# Editing a minibinder against an Acacia crassicarpa protein

The target is a ubiquitin-like protease family profile domain-containing protein from Acacia crassicarpa.

Target sequence: MSQTTMEQRQEYISRRLCNVRRKVYLLPFFHSRHWQLVLMCMAEYKVIFLCSTHGEPVPTLVQTINDAMRTFQIDALKNRPSKAKEPKWLRLETRRQPQASNLCGQYIMKHMYDIVTKGNTKLYAKMFQCPAPFSDAELEHIRNLFCQYLYDLILSDQGQ

Starting binder sequence: MRSLEELIRRRAEEGPLTKKEVILAIMAYFLLQELSGESGESMSIEFKLRDDDNDDIDILAQSSDSGLILISV

Co-folded model of the target and the binder:
Amino acid sequence: MSQTTMEQRQEYISRRLCNVRRKVYLLPFFHSRHWQLVLMCMAEYKVIFLCSTHGEPVPTLVQTINDAMRTFQIDALKNRPSKAKEPKWLRLETRRQPQASNLCGQYIMKHMYDIVTKGNTKLYAKMFQCPAPFSDAELEHIRNLFCQYLYDLILSDQGQ
Amino acid sequence: MRSLEELIRRRAEEGPLTKKEVILAIMAYFLLQELSGESGESMSIEFKLRDDDNDDIDILAQSSDSGLILISV
């Protein structure tokens, strides 16, 4: 059992939804040694699940996200509890990594990086309906950015 | 290796960071937790953000294998 309860996770997420009020929330999620990404699209009230091996989200993750988004409707939007609804989880043909590869971390890192660089949040469902794997060049680019980040951190330390 | 976690935290707290840097920092933290094999500790990192054009996006972090990583942006 982790040190955090499902209630603590739900409370963290709902607090950020209520207080920060952004259009989209990115939630990188590590489970069973596999990186996954959840997008909570608040204006459309939808959830996009990005899993490069096309697995299903675990039920506790789904419950936690749904409960947090229902809490947002009640607490932030002041909807009556009987009117608060769960979001729709979209079933998209998202990018699939090659079989027997260990690329899931690079996939979610690339997805998050693209999301924050592109600026237009309105058509994510259309954008992520793309089952082709990332190219070698695309993965090389995100790896290089990550390695450069680590290298710069190390160089900034005068103990090196 | 111990100083790498401290370097990530120091850079994040001193800022200012872009959201691109926040993503790289989060991924670096998760990688360090995965490689260490340690579990059971919650961490929180306070990110000092630079103004940027994309105010529509927030980043939340969760881990099922260790304590909750609380990200404040």

Every structure and binding effect described here is a computational prediction rather than a measurement.

## K19->G and A25->F

If K19->G and A25->F are introduced into the binder, predicted binding is greatly impaired. Both lie in its second helix, where K19 rests against target V116 and A25 only grazes target Y149. The candidate cannot be placed reliably, so its contacts are unknown. Glycine may weaken the helix, or phenylalanine may crowd the interface. The starting design remains the running best.

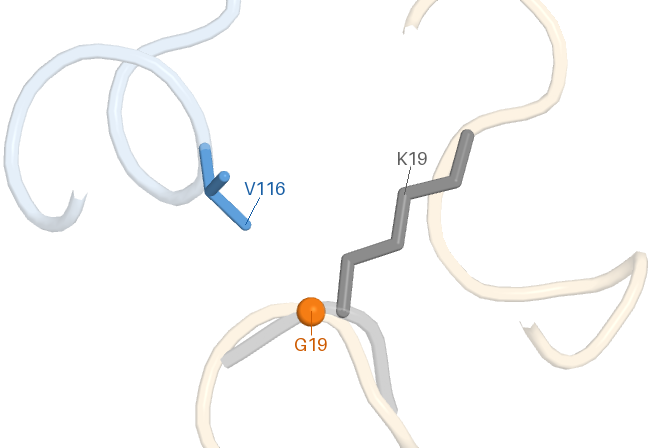
K19->G beside target V116, with the old side chain in gray, the new in orange and target residues in blue. Throughout, dashed lines are the polar contacts of just the one model drawn; a bond that most other predictions lack is treated as absent in the text.

## I23->L and S63->F

With I23->L and S63->F, the candidate is probably a worse binder. In the second helix, position 23 keeps target M112 but exchanges V116 for Y113. The new loop phenylalanine reaches target R9, I13, L27 and F29, much further than serine does. However, binder M27 loses target W35 and G105, suggesting that the added bulk comes at a cost to helix packing. Neither edit is kept.

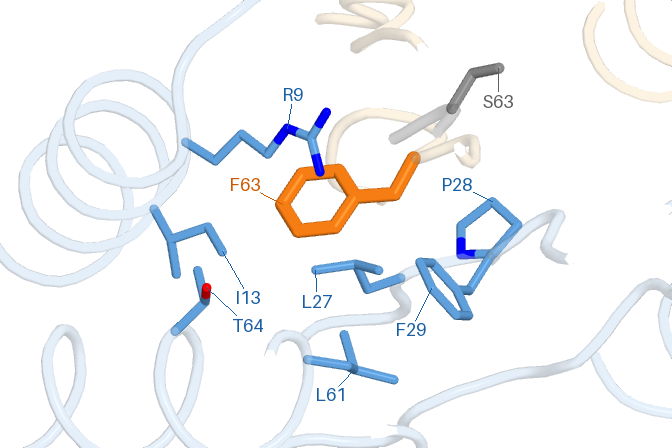
S63->F among target residues including R9, I13, L27 and F29.

## L24->M and A61->W

Compared with the running best, L24->M and A61->W produce about equivalent predicted binding. Methionine preserves the second helix's contacts with target M109, F146 and Y149 and adds L145, while the loop tryptophan settles against target P28. Both sites appear to tolerate these hydrophobic replacements, but without a net benefit the pair is set aside.

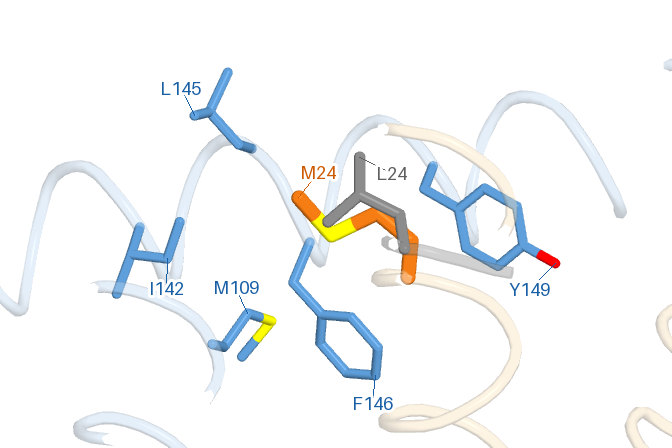
L24->M near target M109, L145, F146 and Y149.

## D55->N and D56->Y

Under D55->N and D56->Y, the computed affinity falls. In the original loop, D56 forms a salt bridge with target K23 and backbone hydrogen bonds with K23 and V24. Tyrosine loses these and instead takes over a backbone hydrogen bond to target R22 from position 55, which loses steady contact. The binder also shifts position. Removing acidic residues beside a basic target loop plausibly loosens an anchor, and the edits are dropped.

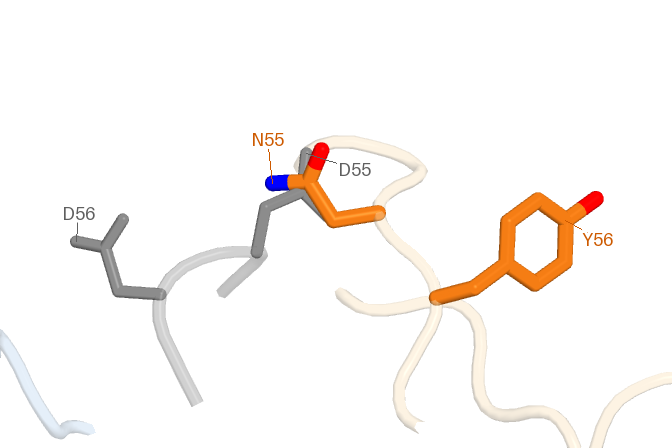
D56->Y and D55->N, with the old binder laid onto the new pose and no target residue close enough to draw.

## K20->I and D58->G

The model suggests that K20->I and D58->G raise affinity for the target. In the second helix, isoleucine keeps target Y113 and releases T117, offering the aromatic ring a wholly nonpolar neighbor. In the second strand, glycine gives up a salt bridge with target R16 and packing on R22 and Y25, yet retains backbone hydrogen bonds to V24 and L26. Binder E46 now pairs with R16, perhaps compensating. Both edits enter the running best.

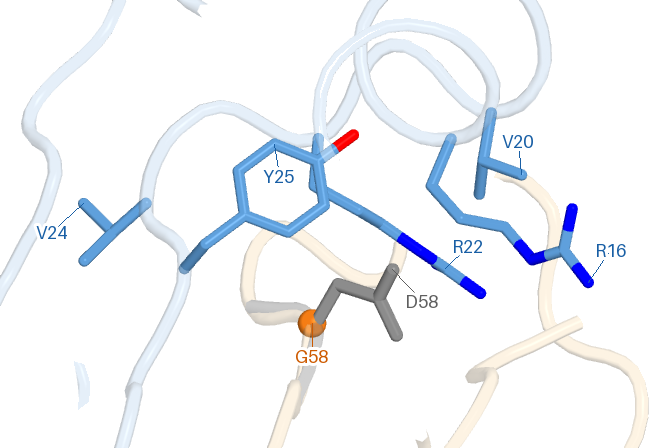
D58->G near target R16, R22, V24 and Y25.

## M27->I, Q62->D and G67->F

M27->I, Q62->D and G67->F leave the binder's predicted hold tighter than that of the running best. Isoleucine in the second helix retains target W35 and M109, exchanging G105 and I108 for M112 and F146. The loop aspartate adds a salt bridge to target R9 while preserving backbone bonds to P28 and F30. Phenylalanine reaches target T4, R9 and Y12, where glycine makes no lasting contact. Any of these could contribute, and all are carried forward.

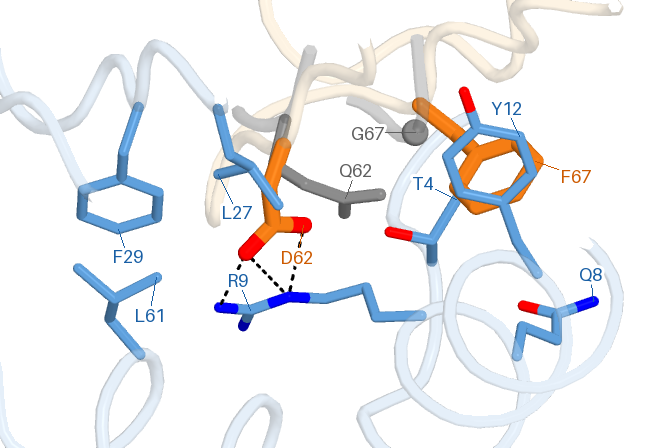
Q62->D and G67->F near target residues including T4, R9, Y12 and F29.

## L7->I and S66->G

If L7->I and S66->G are introduced, binding is expected to improve. In the first helix, isoleucine touches the same target residues as leucine: L153, I154 and D157. Loop position 66 loses a marginal contact with target T4. These local changes do not explain the gain, although binder L4 now meets target I154 and binder V73 meets target V20. This candidate becomes the running best.

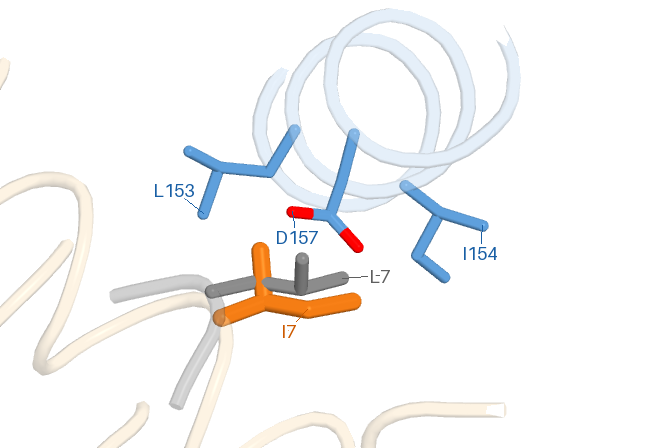
L7->I beside target L153, I154 and D157.

## I71->V and V73->N

Together, I71->V and V73->N are probably neutral. Position 71, in the third strand, bonds to target Y12 and R16 through its backbone, which a smaller side chain leaves intact. At the binder's terminus, asparagine exchanges packing on target V20 for a hydrogen bond to R16, apparently an even trade. The running best is unchanged.

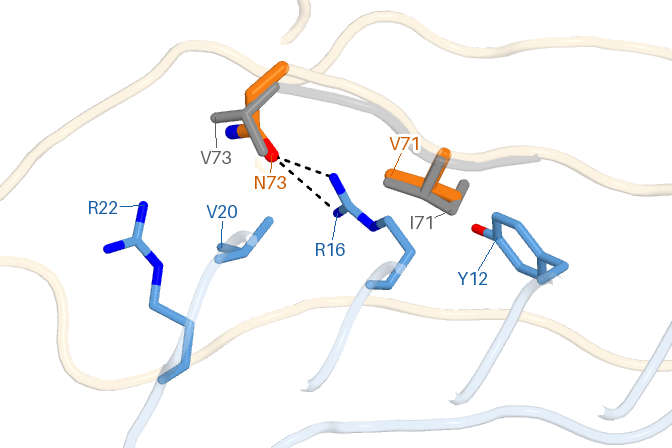
I71->V and V73->N near target Y12, R16, V20 and R22.

## D62->L and S72->E

Relative to the running best, D62->L and S72->E produce looser modelled binding. Leucine keeps the loop's backbone bonds and its contact with target F29, but loses L27 and both the packing and the salt bridge with R9. Glutamate in the third strand, like serine, only brushes target R16. The lost charge pair is therefore a likely cause, though it is not isolated. Both edits are discarded.

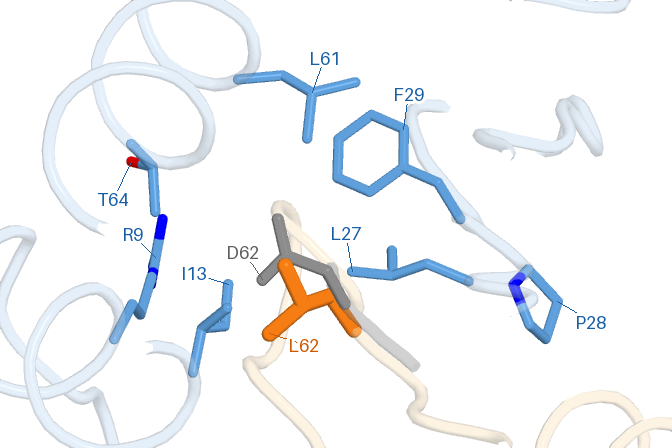
D62->L near target residues including R9, L27, P28 and F29.

## R11->Y and A61->G

Under R11->Y and A61->G, predicted affinity drops sharply. Tyrosine in the first helix keeps target L153 and adds S156, while loop position 61 has only faint contacts before and after. Elsewhere, binder I26 loses target P28 and W35, and binder I7 loses target I154. The edited sites' contacts hardly account for so large a fall; added flexibility from glycine is one possibility. The pair is not retained.

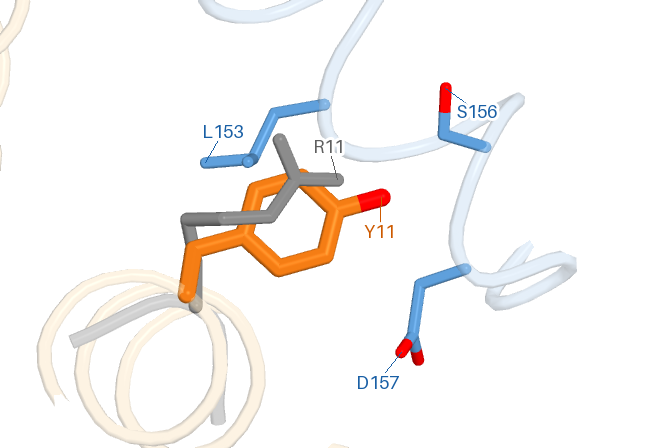
R11->Y beside target L153, S156 and D157.

## I59->F and L60->V

The model suggests that I59->F and L60->V leave affinity far lower than before. Phenylalanine in the second strand makes fuller contact with target L26. At the adjoining loop position, valine keeps target R16, L27 and the backbone bond to L26, but no longer reaches Y12 or Y25. Leucine's length may be needed to span this patch, although the larger neighbor could also disturb the fit. The running best stands.

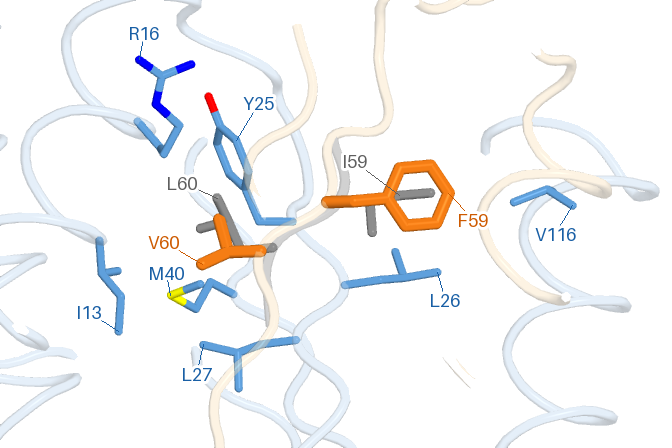
L60->V and I59->F near target residues including R16, Y25, L26 and L27.

## I27->E, I57->V and S63->V

I27->E, I57->V and S63->V leave the computed hold on the target much looser. Glutamate loses target M112 and places a charge among W35, M109 and F146, where shedding water is likely to be costly. V57 keeps target I115 and adds L26. V63 loses serine's hydrogen bond to the target F30 backbone, gaining a backbone bond to R9. The charge is the most plausible cause, but the effects cannot be separated. None is kept.

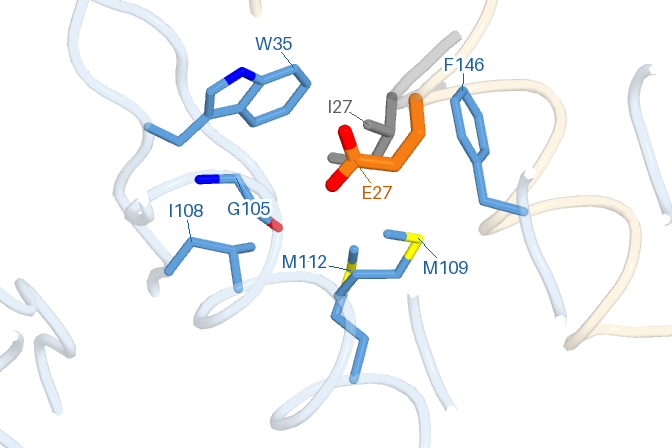
I27->E among target residues including W35, M109, M112 and F146.

## I7->F, R10->E and L68->M

If I7->F, R10->E and L68->M are introduced, predicted binding is impaired. In the first helix, phenylalanine loses target I154, and glutamate replaces a salt bridge to target D157 with neighboring negative charges that should repel. Methionine in the third strand gains a contact with target T4, apparently too little to compensate. These edits are left behind.

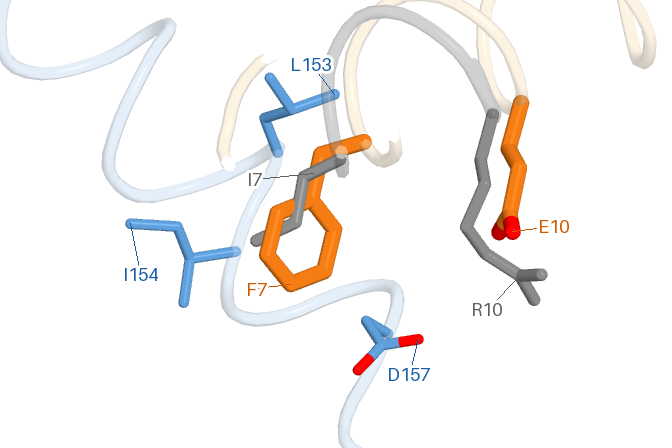
I7->F and R10->E beside target L153, I154 and D157.

## L4->E and L70->R

The combination of L4->E and L70->R probably leaves binding about the same. Glutamate in the first helix still touches target I154, and arginine in the third strand still lies against target Y12. Their nonpolar stems may stand in for leucine while their charged ends reach water. The running best keeps both leucines.

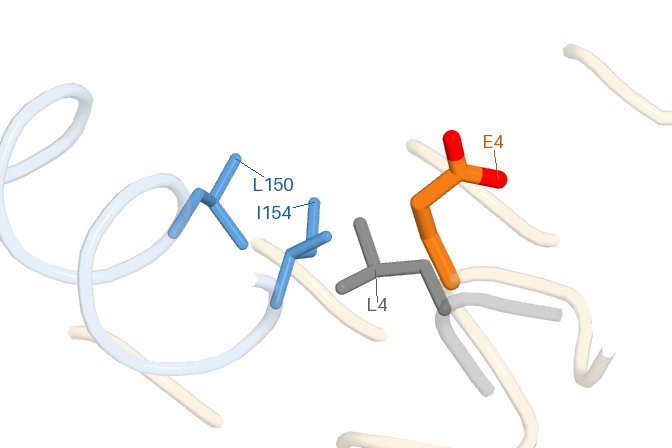
L4->E beside target L150 and I154.

## R11->K and I57->L

Against the running best, R11->K and I57->L give roughly equivalent predicted binding. Lysine maintains the first helix's contact with target L153 and adds a hydrogen bond to S156. Leucine in the second strand moves from target I115 to V24 and V116, remaining among nonpolar partners. Each edit preserves its position's chemistry, which may explain the tolerance, but neither is adopted.

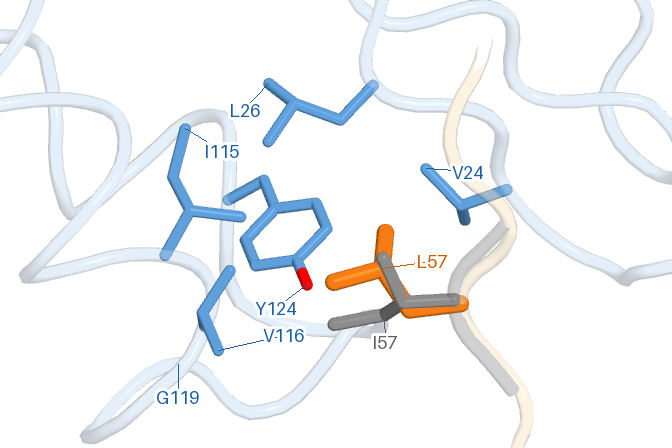
I57->L near target residues including V24, I115 and V116.

## R11->V and I57->Q

Under R11->V and I57->Q, the expected affinity falls steeply. The original residues touch target L153 and I115 respectively, but the candidate yields no dependable arrangement from which to read new contacts. Valine shortens and neutralizes position 11, while glutamine brings a polar amide to a hydrophobic site. Either could be responsible, and both are dropped.

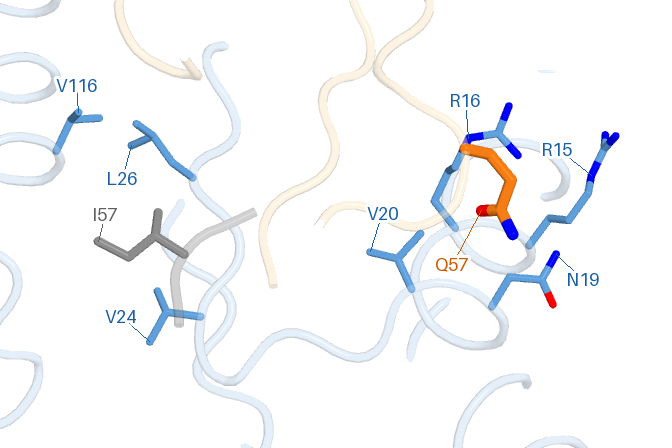
I57->Q, with the variant laid onto the earlier design's pose, near target residues including V24, L26 and V116.

## The final design and the target's preferences

The best design overall carries L7->I, K20->I, M27->I, D58->G, Q62->D, S66->G and G67->F. It is predicted to bind far better than the start, with a confidently modelled interface, although F67 is not among that interface's contacts.

Final binder sequence: MRSLEEIIRRRAEEGPLTKIEVILAIIAYFLLQELSGESGESMSIEFKLRDDDNDDIGILADSSDGFLILISV

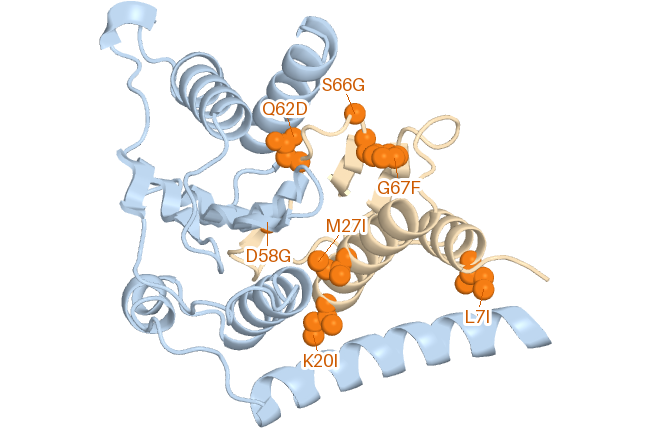
The final complex, with the target in pale blue, the binder in pale orange and side chains that differ from the start as orange spheres.

The predictions favor a hydrophobic face on the binder's second helix. I20, I23, L24 and I27 together cover target W35, M109, M112, Y113, F146 and Y149. Methionine appears acceptable at position 24, whereas charge at position 27 is best avoided.

They also favor backbone pairing of binder positions 56 to 64 with the target stretch from K23 to F30. Position 58 can do this without a side chain, while isoleucine or leucine seems to suit position 57, and leucine position 60. Around these contacts, the preferred charges are complementary: binder D56 meets target K23, binder D62 meets target R9, and binder R10 meets target D157. The first helix appears to prefer an aliphatic residue at position 7 and a long basic one at position 11, both against target L153.

Binder positions 4, 70 and 73 seem tolerant of polar residues. The predictions argue against removing or reversing the paired charges, shortening L60, replacing S63 with a hydrophobic residue, or placing glycine at positions 19 or 61. Because every candidate combines edits, each of these preferences remains an inference.